User: The target is a putative B3-domain family transcription factor from Rosoideae, possibly just one domain of it.

Target sequence: MARSVPVPAFFQVLVGDFSEKLKMPTAFVNHFNGSALCKLRGPSGKCWDVILEEENNDIFFHKGWNKFVNDNSLEEGHILVFNYDGNSWFNATIYDNSACEMDMEAAKTKRSTGGLDGQRRDYVMPGETIIRIIEFKSEHLCFKRTMEKHRLYQLSIPIIIAKAKGLISKKTIELRDPSNRSWPIKVTRMGDGRLLMNKGWRACSKWNQIKKGHTIVFEFVKGHVKLHIVRDEGCEVILTGPNVVD

Starting nanobody, numbered sequentially along the chain: QVQLVESGGGLVQAGGSLRLSCAASGRTFSIWAMGWFRQAPGKEREFVAAIGWKLGNTYYADSVKGRFTISRDNAKNTVYLQMNSLKPEDTAVYYCAATEGDVKSLYRESPKNYWGQGTQVTVSS

Structure prediction before any mutation:
């Protein structure tokens, strides 16, 4: 008699920028109904708390994932097999670049070096992720960006806005920060039709102490772009109005 | 196609509690989030709370945080809104919403968004 419901599993090959987050395969997500807070059990039996996040109908291992990567010495080319137990637990098996399973002794050595943080059962994560909504209403064209380290130096304007505001032929735009200080920003066209803000943007972001994790709303008013800076990292900023762009 | 049916509205005194329910039917596996909006007479519809259908993360408007709790029962394709410490300003028609997109998709008109017909909540002083 077939008990044909094995523990659901998937694998991922670690490539590209895998250290900050790891995408869950779309086919697995289609059948997934779990909790954002999950636990990863590594080869040593040690557990890490990881928060899953949604982005554009994809699910990622995100907060806490980098620590799992570091504590297990994960490298590009490694293969991870995740077995899901149905209760927000994943058991991770790691295969190195030789396609051999990493043993418990190697994982124990890395875990001991920095492993107390990777098995912090005394630190209780919330049972659910609770996100505060900050609604930003505007009649103007708006978009937002959550800041990552490279966005402190350059940041793209969506093509829809570039076209609607006639920016494609322009070489500069004026940003106004919350103190109404004017910042001339050079823009260049990207290959996909978006505009890149580069020269001048770093100065604006540094002056305004914009940092990774902040959310910036760009509101296109007559004559310039108003910046709105949301420094609270525990919220989701929702743009509303007839002309909002992602 | 997704259909939503709300229940649990009614009249309650200030400081009281109500629990709203919203059952989804149809192609429910395509839902990525469900939640609640409300609209008081003469006011714009406003966000109340939402829950991610895949991950169970929760979202609250500041005006209800700490008083309202959203929850889900995936087996029944149902979302619940527990409303405690009700105030007269909570009086509104409460609409269940579901989306095939993320929570922010509910702020925009989209064929991937679905709305219930609403249930009246009245909080007397």
């Amino acid at each position: 008699m077939a008990r044909s419901v094995p523990v659901p599993a998937f694998f991922q090959v670690l490539v590209g920028d895998f250290s900050e987050k790891l995408k869950m395969p779309t086919a697995f997500v289609n059948h997934f109904n779990g909790s954002a807070l999950c636990k990863l059990r590594g080869p040593s039996g040690k557990c890490w708390d990881v928060i899953l996040e949604e982005e554009n109908n994809d699910i990622f291992f995100h907060k806490g994932w980098n620590k799992f990567v570091n504590d297990n010495s994960l490298e590009e080319g490694h293969i991870l097999v995740f077995n899901y137990d149905g209760n927000s637990w994943f058991n991770a098996t790691i295969y190195d670049n030789s396609a051999c399973e990493m043993d418990m002794e190697a994982a124990k050595t890395k875990r001991s070096t920095g492993g107390l943080d990777g098995q912090r059962r005394d630190y209780v994560m919330p049972g659910e992720t609770i996100i505060r909504i900050i609604e930003f209403k505007s009649e103007h064209l708006c978009f937002k960006r959550t800041m990552e380290k490279h966005r402190l130096y350059q940041l793209s304007i969506p093509i829809i806005i570039a076209k609607a505001k006639g920016l494609i032929s322009k070489k500069t735009i004026e940003l106004r920060d919350p103190s109404n200080r004017s910042w001339p920003i050079k823009v260049t066209r990207m290959g996909d039709g978006r505009l890149l803000m580069n020269k001048g943007w770093r100065a604006c972001s540094k002056w305004n102490q914009i940092k990774k994790g902040h959310t910036i709303v760009f509101e296109f008013v007559k004559g310039h772009v108003k910046l709105h800076i949301v420094r609270d990292e525990g919220c989701e900023v929702i743009l509303t109005g007839p002309n909002v762009v992602d | 196609q997704v259909q939503l049916v709300e229940s649990g509205g009614g009249l309650v005194q200030a400081g009281g509690s109500l629990r709203l329910s919203c059952a989804a039917s149809g192609r429910t596996f395509s839902i990525w989030a469900m939640g609640w909006f409300r609209q008081a007479p003469g006011k714009e519809r406003e966000f109340v709370a939402a829950i991610g259908w895949k991950l169970g993360n929760t979202y609250y408007a500041d005006s209800v945080k700490g008083r309202f709790t959203i929850s889900r029962d995936n087996a029944k394709n149902t979302v619940y809104l527990q409303m405690n410490s009700l105030k007269p300003e909570d009086t509104a028609v409460y609409y269940c919403a579901a989306t095939e997109g993320d929570v922010k998709s509910l702020y925009r008109e989209s064929p991937k968004n679905y709305w219930g017909q609403g249930t009246q909540v009245t909080v007397s002083s």

Advisor: All the structures and outcomes discussed here are computational predictions, and none is a measurement.

User: What happens with Gly101 to Thr in the binder's CDR3?

Advisor: It is expected to hurt, so the parent sequence stays. Gly101 only grazes the target's Asn57, and with threonine the model finds no reliable binding arrangement. So slight a contact does not explain the loss.

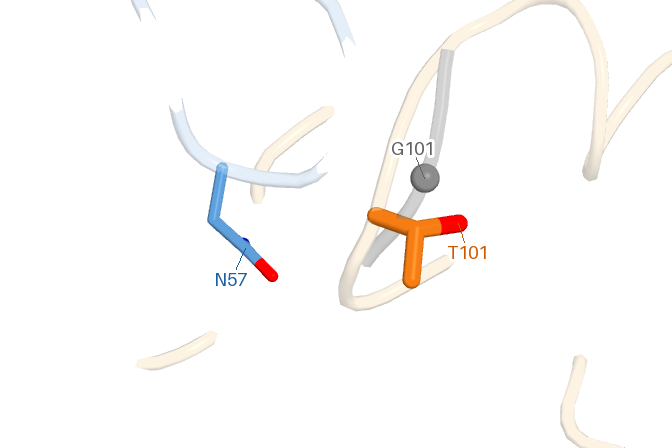
Gly101 to Thr near the target's Asn57, with the old side chain gray, the new one orange and target residues blue. Throughout, dashed lines are the polar contacts of just the one model drawn; the description keeps to bonds found in a majority of the models.

User: What about Thr58 to Met in CDR2, with Pro111 to Glu in CDR3?

Advisor: The pair is predicted to be beneficial, and both enter the parent sequence. Thr58 hydrogen-bonds to the backbone of the target's Thr129 and Ile131. Met58 instead pairs backbones with the target's Ile133 and rests against it, a reasonable match of two hydrophobic residues. Position 111 makes no lasting contact either way. Elsewhere, the binder's Lys65 leaves the like-charged target Arg132, and its Arg108 loses a salt bridge to the target's Asp246. Neither mutation can be credited alone.

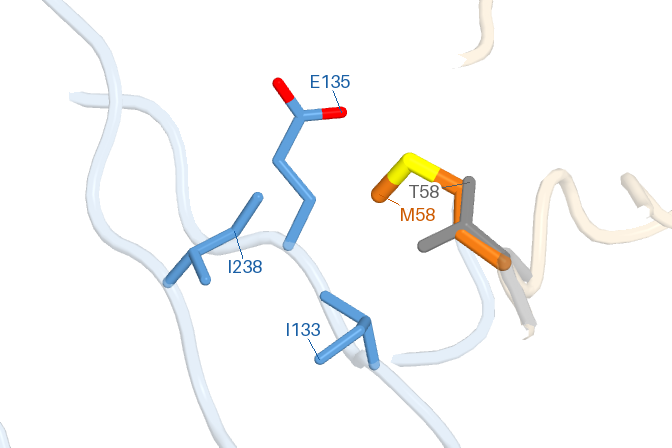
Thr58 to Met with the target's Ile133, Glu135 and Ile238, the old binder overlaid on the new pose.

User: And Lys54 to Ile, Leu55 to Tyr and Tyr107 to Asn together?

Advisor: This candidate is predicted to be highly deleterious and is dropped. In the parent sequence, CDR2's Leu55 nestles among the target's Phe32, Ala36, Leu52, Glu53, Glu54 and Ile59, and pairs backbones with Ala36. Lys54 also leans on that Ile59, while CDR3's Tyr107 lies against the target's Ile130. With all three replaced, no dependable pose emerges, and the blame cannot be divided.

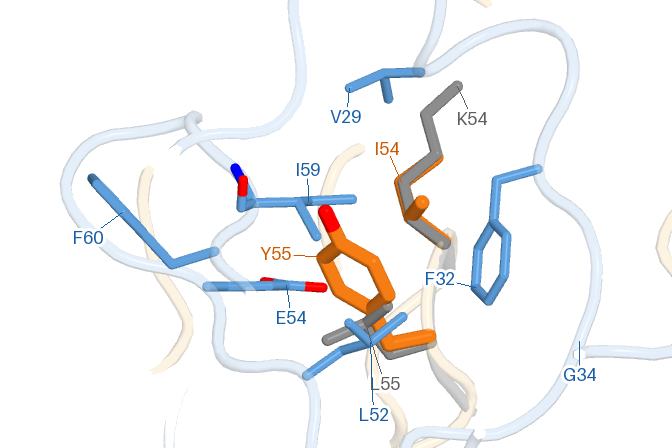
Leu55 to Tyr and Lys54 to Ile, overlaid on the parent pose near the target's Phe32, Leu52, Glu54 and Ile59.

User: How do Gly101 to Arg and Tyr107 to Pro fare?

Advisor: They are predicted to be neutral and are not kept. Arg101 brushes the target's Asn57 as glycine does, so position 101 can evidently hold a large residue. Pro107 trades the target's Ile130 for Met125, another hydrophobic partner, and the binder's Asp102 gains contact with the target's Glu54.

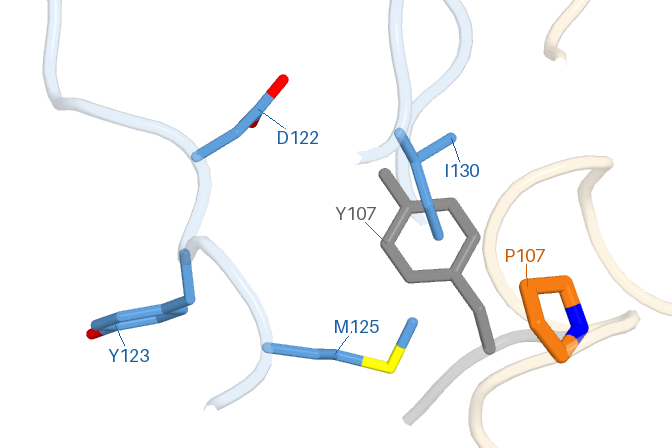
Tyr107 to Pro with the target's Asp122, Tyr123, Met125 and Ile130.

User: Suppose Tyr107 to Pro comes with Leu55 to Lys.

Advisor: That is expected to hurt badly, and the parent sequence stands. The model cannot place this binder with confidence. Since Pro107 is tolerated in the previous candidate, suspicion falls on Lys55, which would bring a charge into leucine's largely hydrophobic pocket.

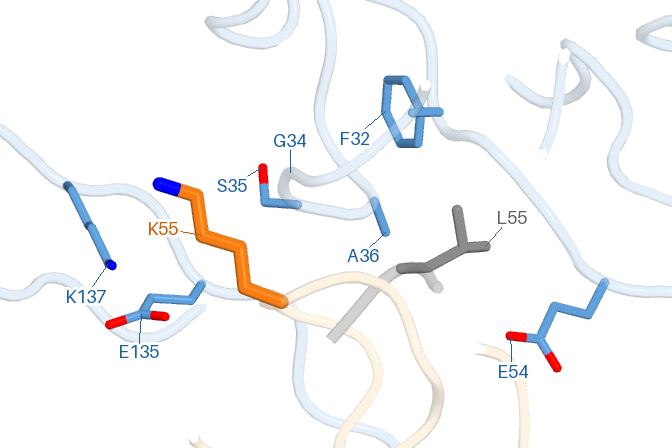
Leu55 to Lys, overlaid on the parent pose near the target's Phe32, Ala36 and Glu54.

User: What do Phe29 to Ser, Asn57 to Asp and Lys112 to Asp do?

Advisor: They are expected to help greatly, and all three join the parent sequence. The binder's Asn57, in CDR2, only skims the target's Ala36, Arg132 and Ile133. Asp57 settles against Arg132 and forms a salt bridge, though it also sits near the target's negative Glu54. Positions 29 and 112 have no stable target contacts before or after, and the binder's Trp32 loses touch with the target's Asp58. The salt bridge is a plausible cause, but this candidate does not isolate it.

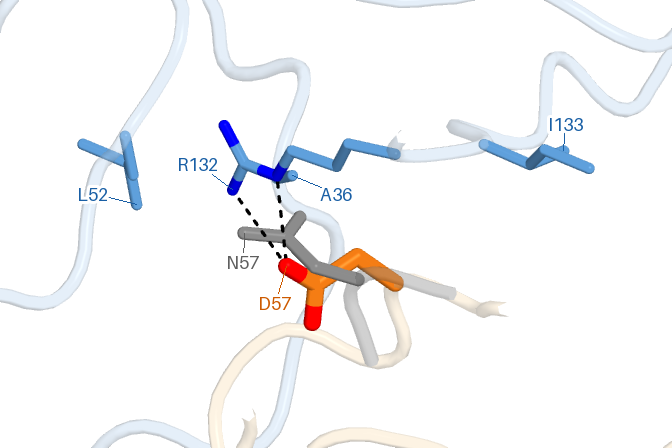
Asn57 to Asp with the target's Ala36, Leu52, Arg132 and Ile133.

User: How about Leu55 to Ile with Tyr107 to Lys?

Advisor: The combination is predicted to be very harmful and is set aside. No credible pose remains to replace Leu55's pocket contacts or Tyr107's contact with the target's Ile130. Isoleucine is hydrophobic too, but branches closer to the backbone and may fit poorly. The charge on Lys107 could also be responsible.

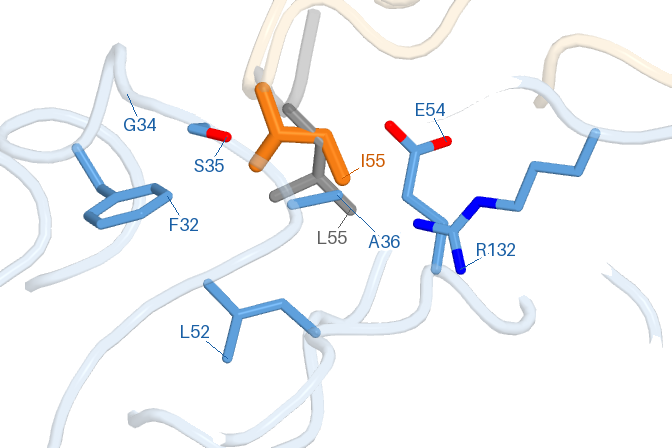
Leu55 to Ile, overlaid on the parent pose near the target's Phe32, Ala36, Leu52 and Glu54.

User: What comes of Tyr59 to Gln, Gly101 to Pro and Arg108 to Gly?

Advisor: These are predicted to be strongly deleterious, so none is kept. CDR2's Tyr59 lies against the target's Ile130 and Arg132, and CDR3's Arg108 against its Asp122, while Gly101 grazes its Asn57. The candidate has no trustworthy pose. Losing those packing surfaces could explain that, as could a proline constraining CDR3.

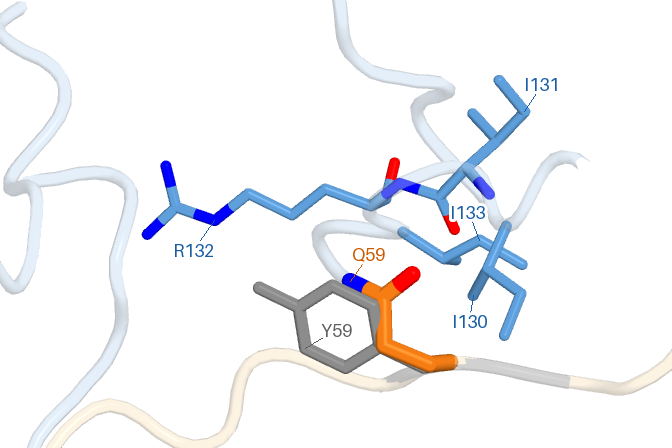
Tyr59 to Gln, overlaid on the parent pose beside the target's Ile130, Ile131, Arg132 and Ile133.

User: And Trp32 to His, Leu55 to Arg and Gly101 to Met?

Advisor: A large loss again: they are expected to hurt, and the parent sequence is unchanged. CDR1's Trp32 covers the target's Val29, Glu54, Asn57 and Ile59. Histidine offers a smaller, more polar ring, and Arg55 puts a charge at the neighboring pocket. Either could be why the model settles on no pose, and Met101 cannot be cleared.

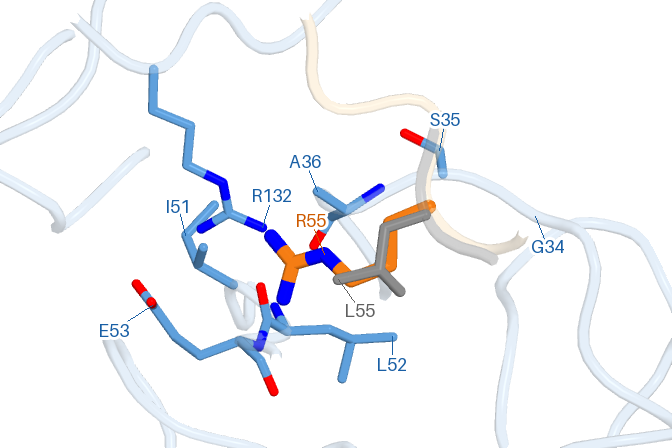
Leu55 to Arg, overlaid on the parent pose near the target's Ala36, Leu52, Glu53 and Arg132.

User: What does Leu55 to Tyr do alone?

Advisor: It is predicted to be harmful, and leucine stays. The binder adopts a different pose, in which Tyr55 has left the pocket and only brushes the target's Arg132. This isolates position 55 and suggests that the pocket suits leucine's shape better than a bulky aromatic ring.

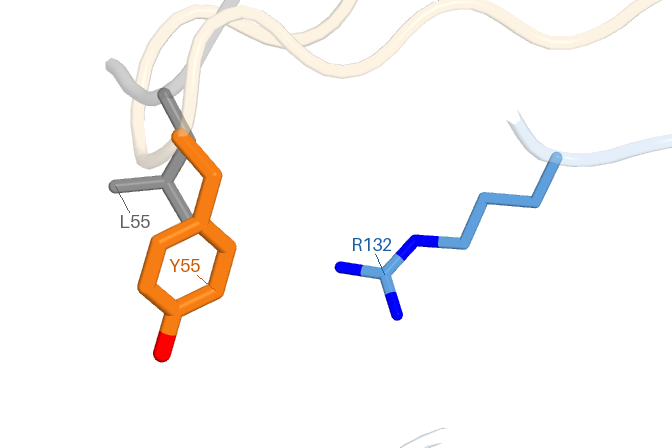
Leu55 to Tyr with the target's Arg132, the old binder overlaid on the new pose.

User: What about Ala33 to Gly in CDR1?

Advisor: This mutation is expected to help and becomes part of the parent sequence. Neither residue makes steady contact with the target, but the adjacent Trp32 regains its contact with the target's Asp58. The effect is probably indirect, with glycine perhaps giving the tryptophan more freedom to settle.

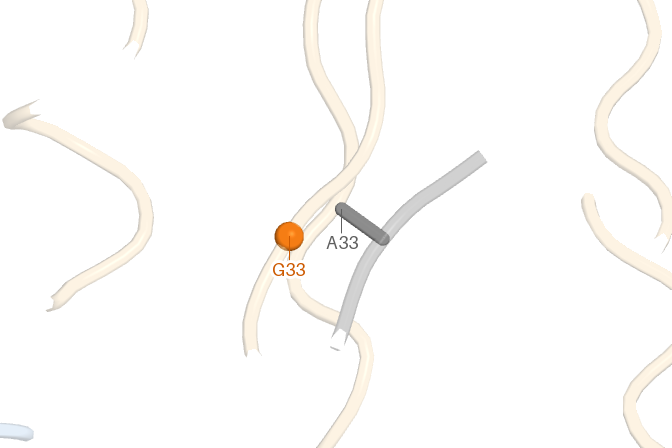
Ala33 to Gly, with no target residue close enough to be drawn.

User: And Glu109 to Gly in CDR3?

Advisor: It is predicted to be harmless but brings no clear gain, so it is not adopted. Both residues hydrogen-bond backbone to backbone with the target's Arg121, which needs no side chain. The binder's Tyr60 gains a backbone bond with the target's Ile131, and its Glu46 meets the target's Met125 while nearing the like-charged Glu128.

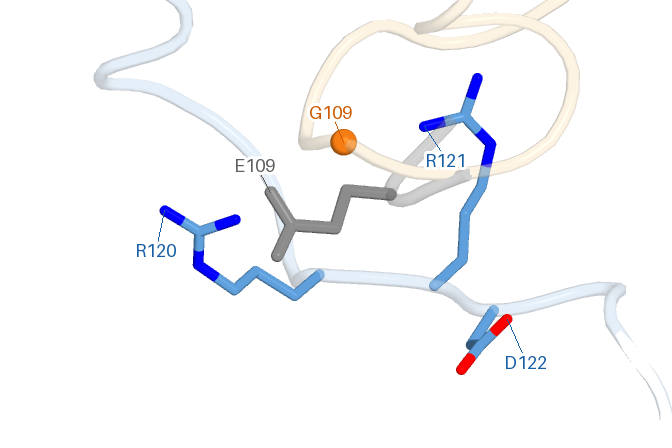
Glu109 to Gly with the target's Arg120, Arg121 and Asp122.

User: What if Gly101 to Arg accompanies Glu109 to Gly?

Advisor: Together they are predicted to be neutral, leaving the parent sequence as it is. Arg101 lightly touches the target's Asn57 and Leu116. Gly109 loses the backbone bond and only skims the target's Arg120 and Arg121, while the binder's Lys54 gains a hydrogen bond to the backbone of the target's Val29. These small changes may offset one another.

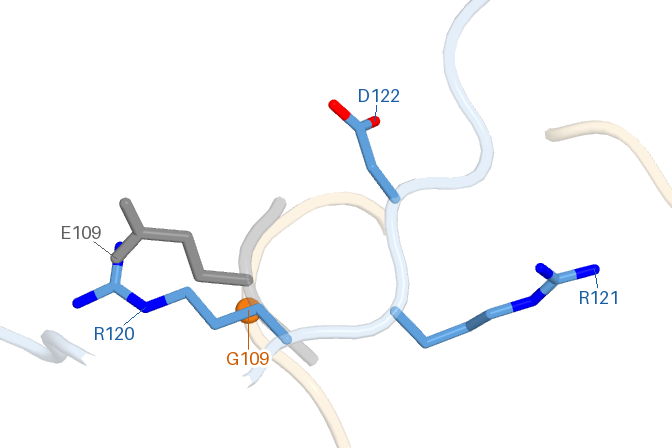
Glu109 to Gly in this candidate, with the target's Arg120, Arg121 and Asp122.

User: What happens if the binder's Asp57 goes back to Asn?

Advisor: The reversal is predicted to be severely deleterious, so aspartate stays. The salt bridge to the target's Arg132 disappears, and asparagine merely grazes the target's Glu54. The pose shifts, and the binder's Asp102 loses its contacts with the target's Glu55, Asn56 and Asn57. Because the two side chains are nearly the same size, the negative charge appears to be what matters.

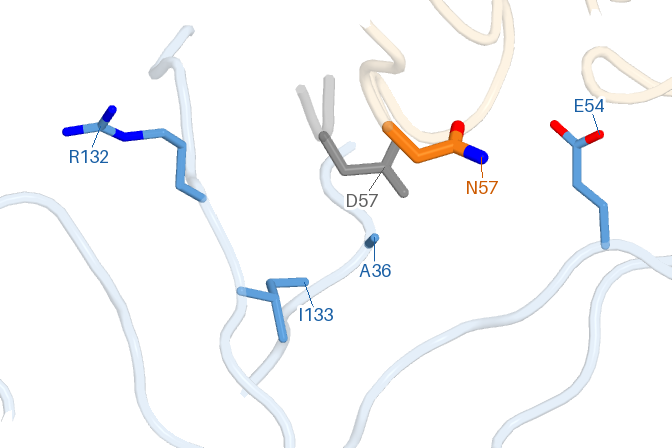
Asp57 to Asn with the target's Ala36, Glu54, Arg132 and Ile133.

User: And Asp57 to Lys, with Ser110 to Gln in CDR3?

Advisor: They are expected to hurt a great deal and are not kept. Lys57 gives up the target's Arg132, forming a salt bridge with its Glu53 and touching its Ala36 and Thr129. As the pose shifts, the binder's Met58 loses the target's Ile133, and its Phe47 moves there from Ile130. New hydrogen bonds from the binder's Lys54 to the backbone of the target's Val29 and Asn30 apparently do not compensate. Position 110 has no lasting contact either way, so the charge reversal is the likelier cause.

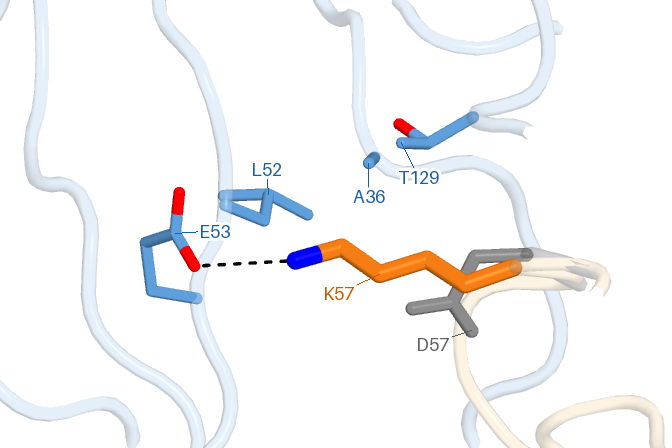
Asp57 to Lys with the target's Ala36, Leu52, Glu53 and Thr129, the old binder overlaid on the new pose.

User: Which design comes out best, and what does this target want?

Advisor: The best carries Phe29 to Ser, Ala33 to Gly, Asn57 to Asp, Thr58 to Met, Pro111 to Glu and Lys112 to Asp. It is predicted to be far better than the start, with a confidently modelled interface.

Final sequence: QVQLVESGGGLVQAGGSLRLSCAASGRTSSIWGMGWFRQAPGKEREFVAAIGWKLGDMYYADSVKGRFTISRDNAKNTVYLQMNSLKPEDTAVYYCAATEGDVKSLYRESEDNYWGQGTQVTVSS

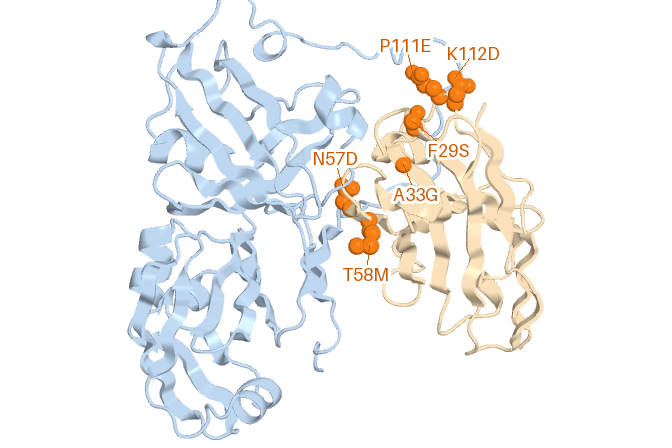
The whole final complex, with the target pale blue, the binder pale orange and side chains that differ from the start as orange spheres.

The predictions favor leucine at binder position 55, in the pocket around the target's Phe32, Ala36, Leu52 and Ile59, and aspartate at 57, facing the target's Arg132. They also favor glycine at 33, beside Trp32, whose broad ring covers the target's Val29 and Ile59.

Hydrophobic and aromatic residues carry much of the rest, though none is tested alone. The binder's Met58 and Tyr60 meet the target's Ile133, its Tyr59 and Tyr107 meet Ile130, and its framework Phe37, Phe47 and Trp115 gather around Tyr123.

Binder positions 101, 107 and 109 allow some change, accepting arginine, proline and glycine respectively without gain. The predictions argue against threonine at 101, losing or reversing the charge at 57, and replacing Leu55, since every candidate that does so fares worse.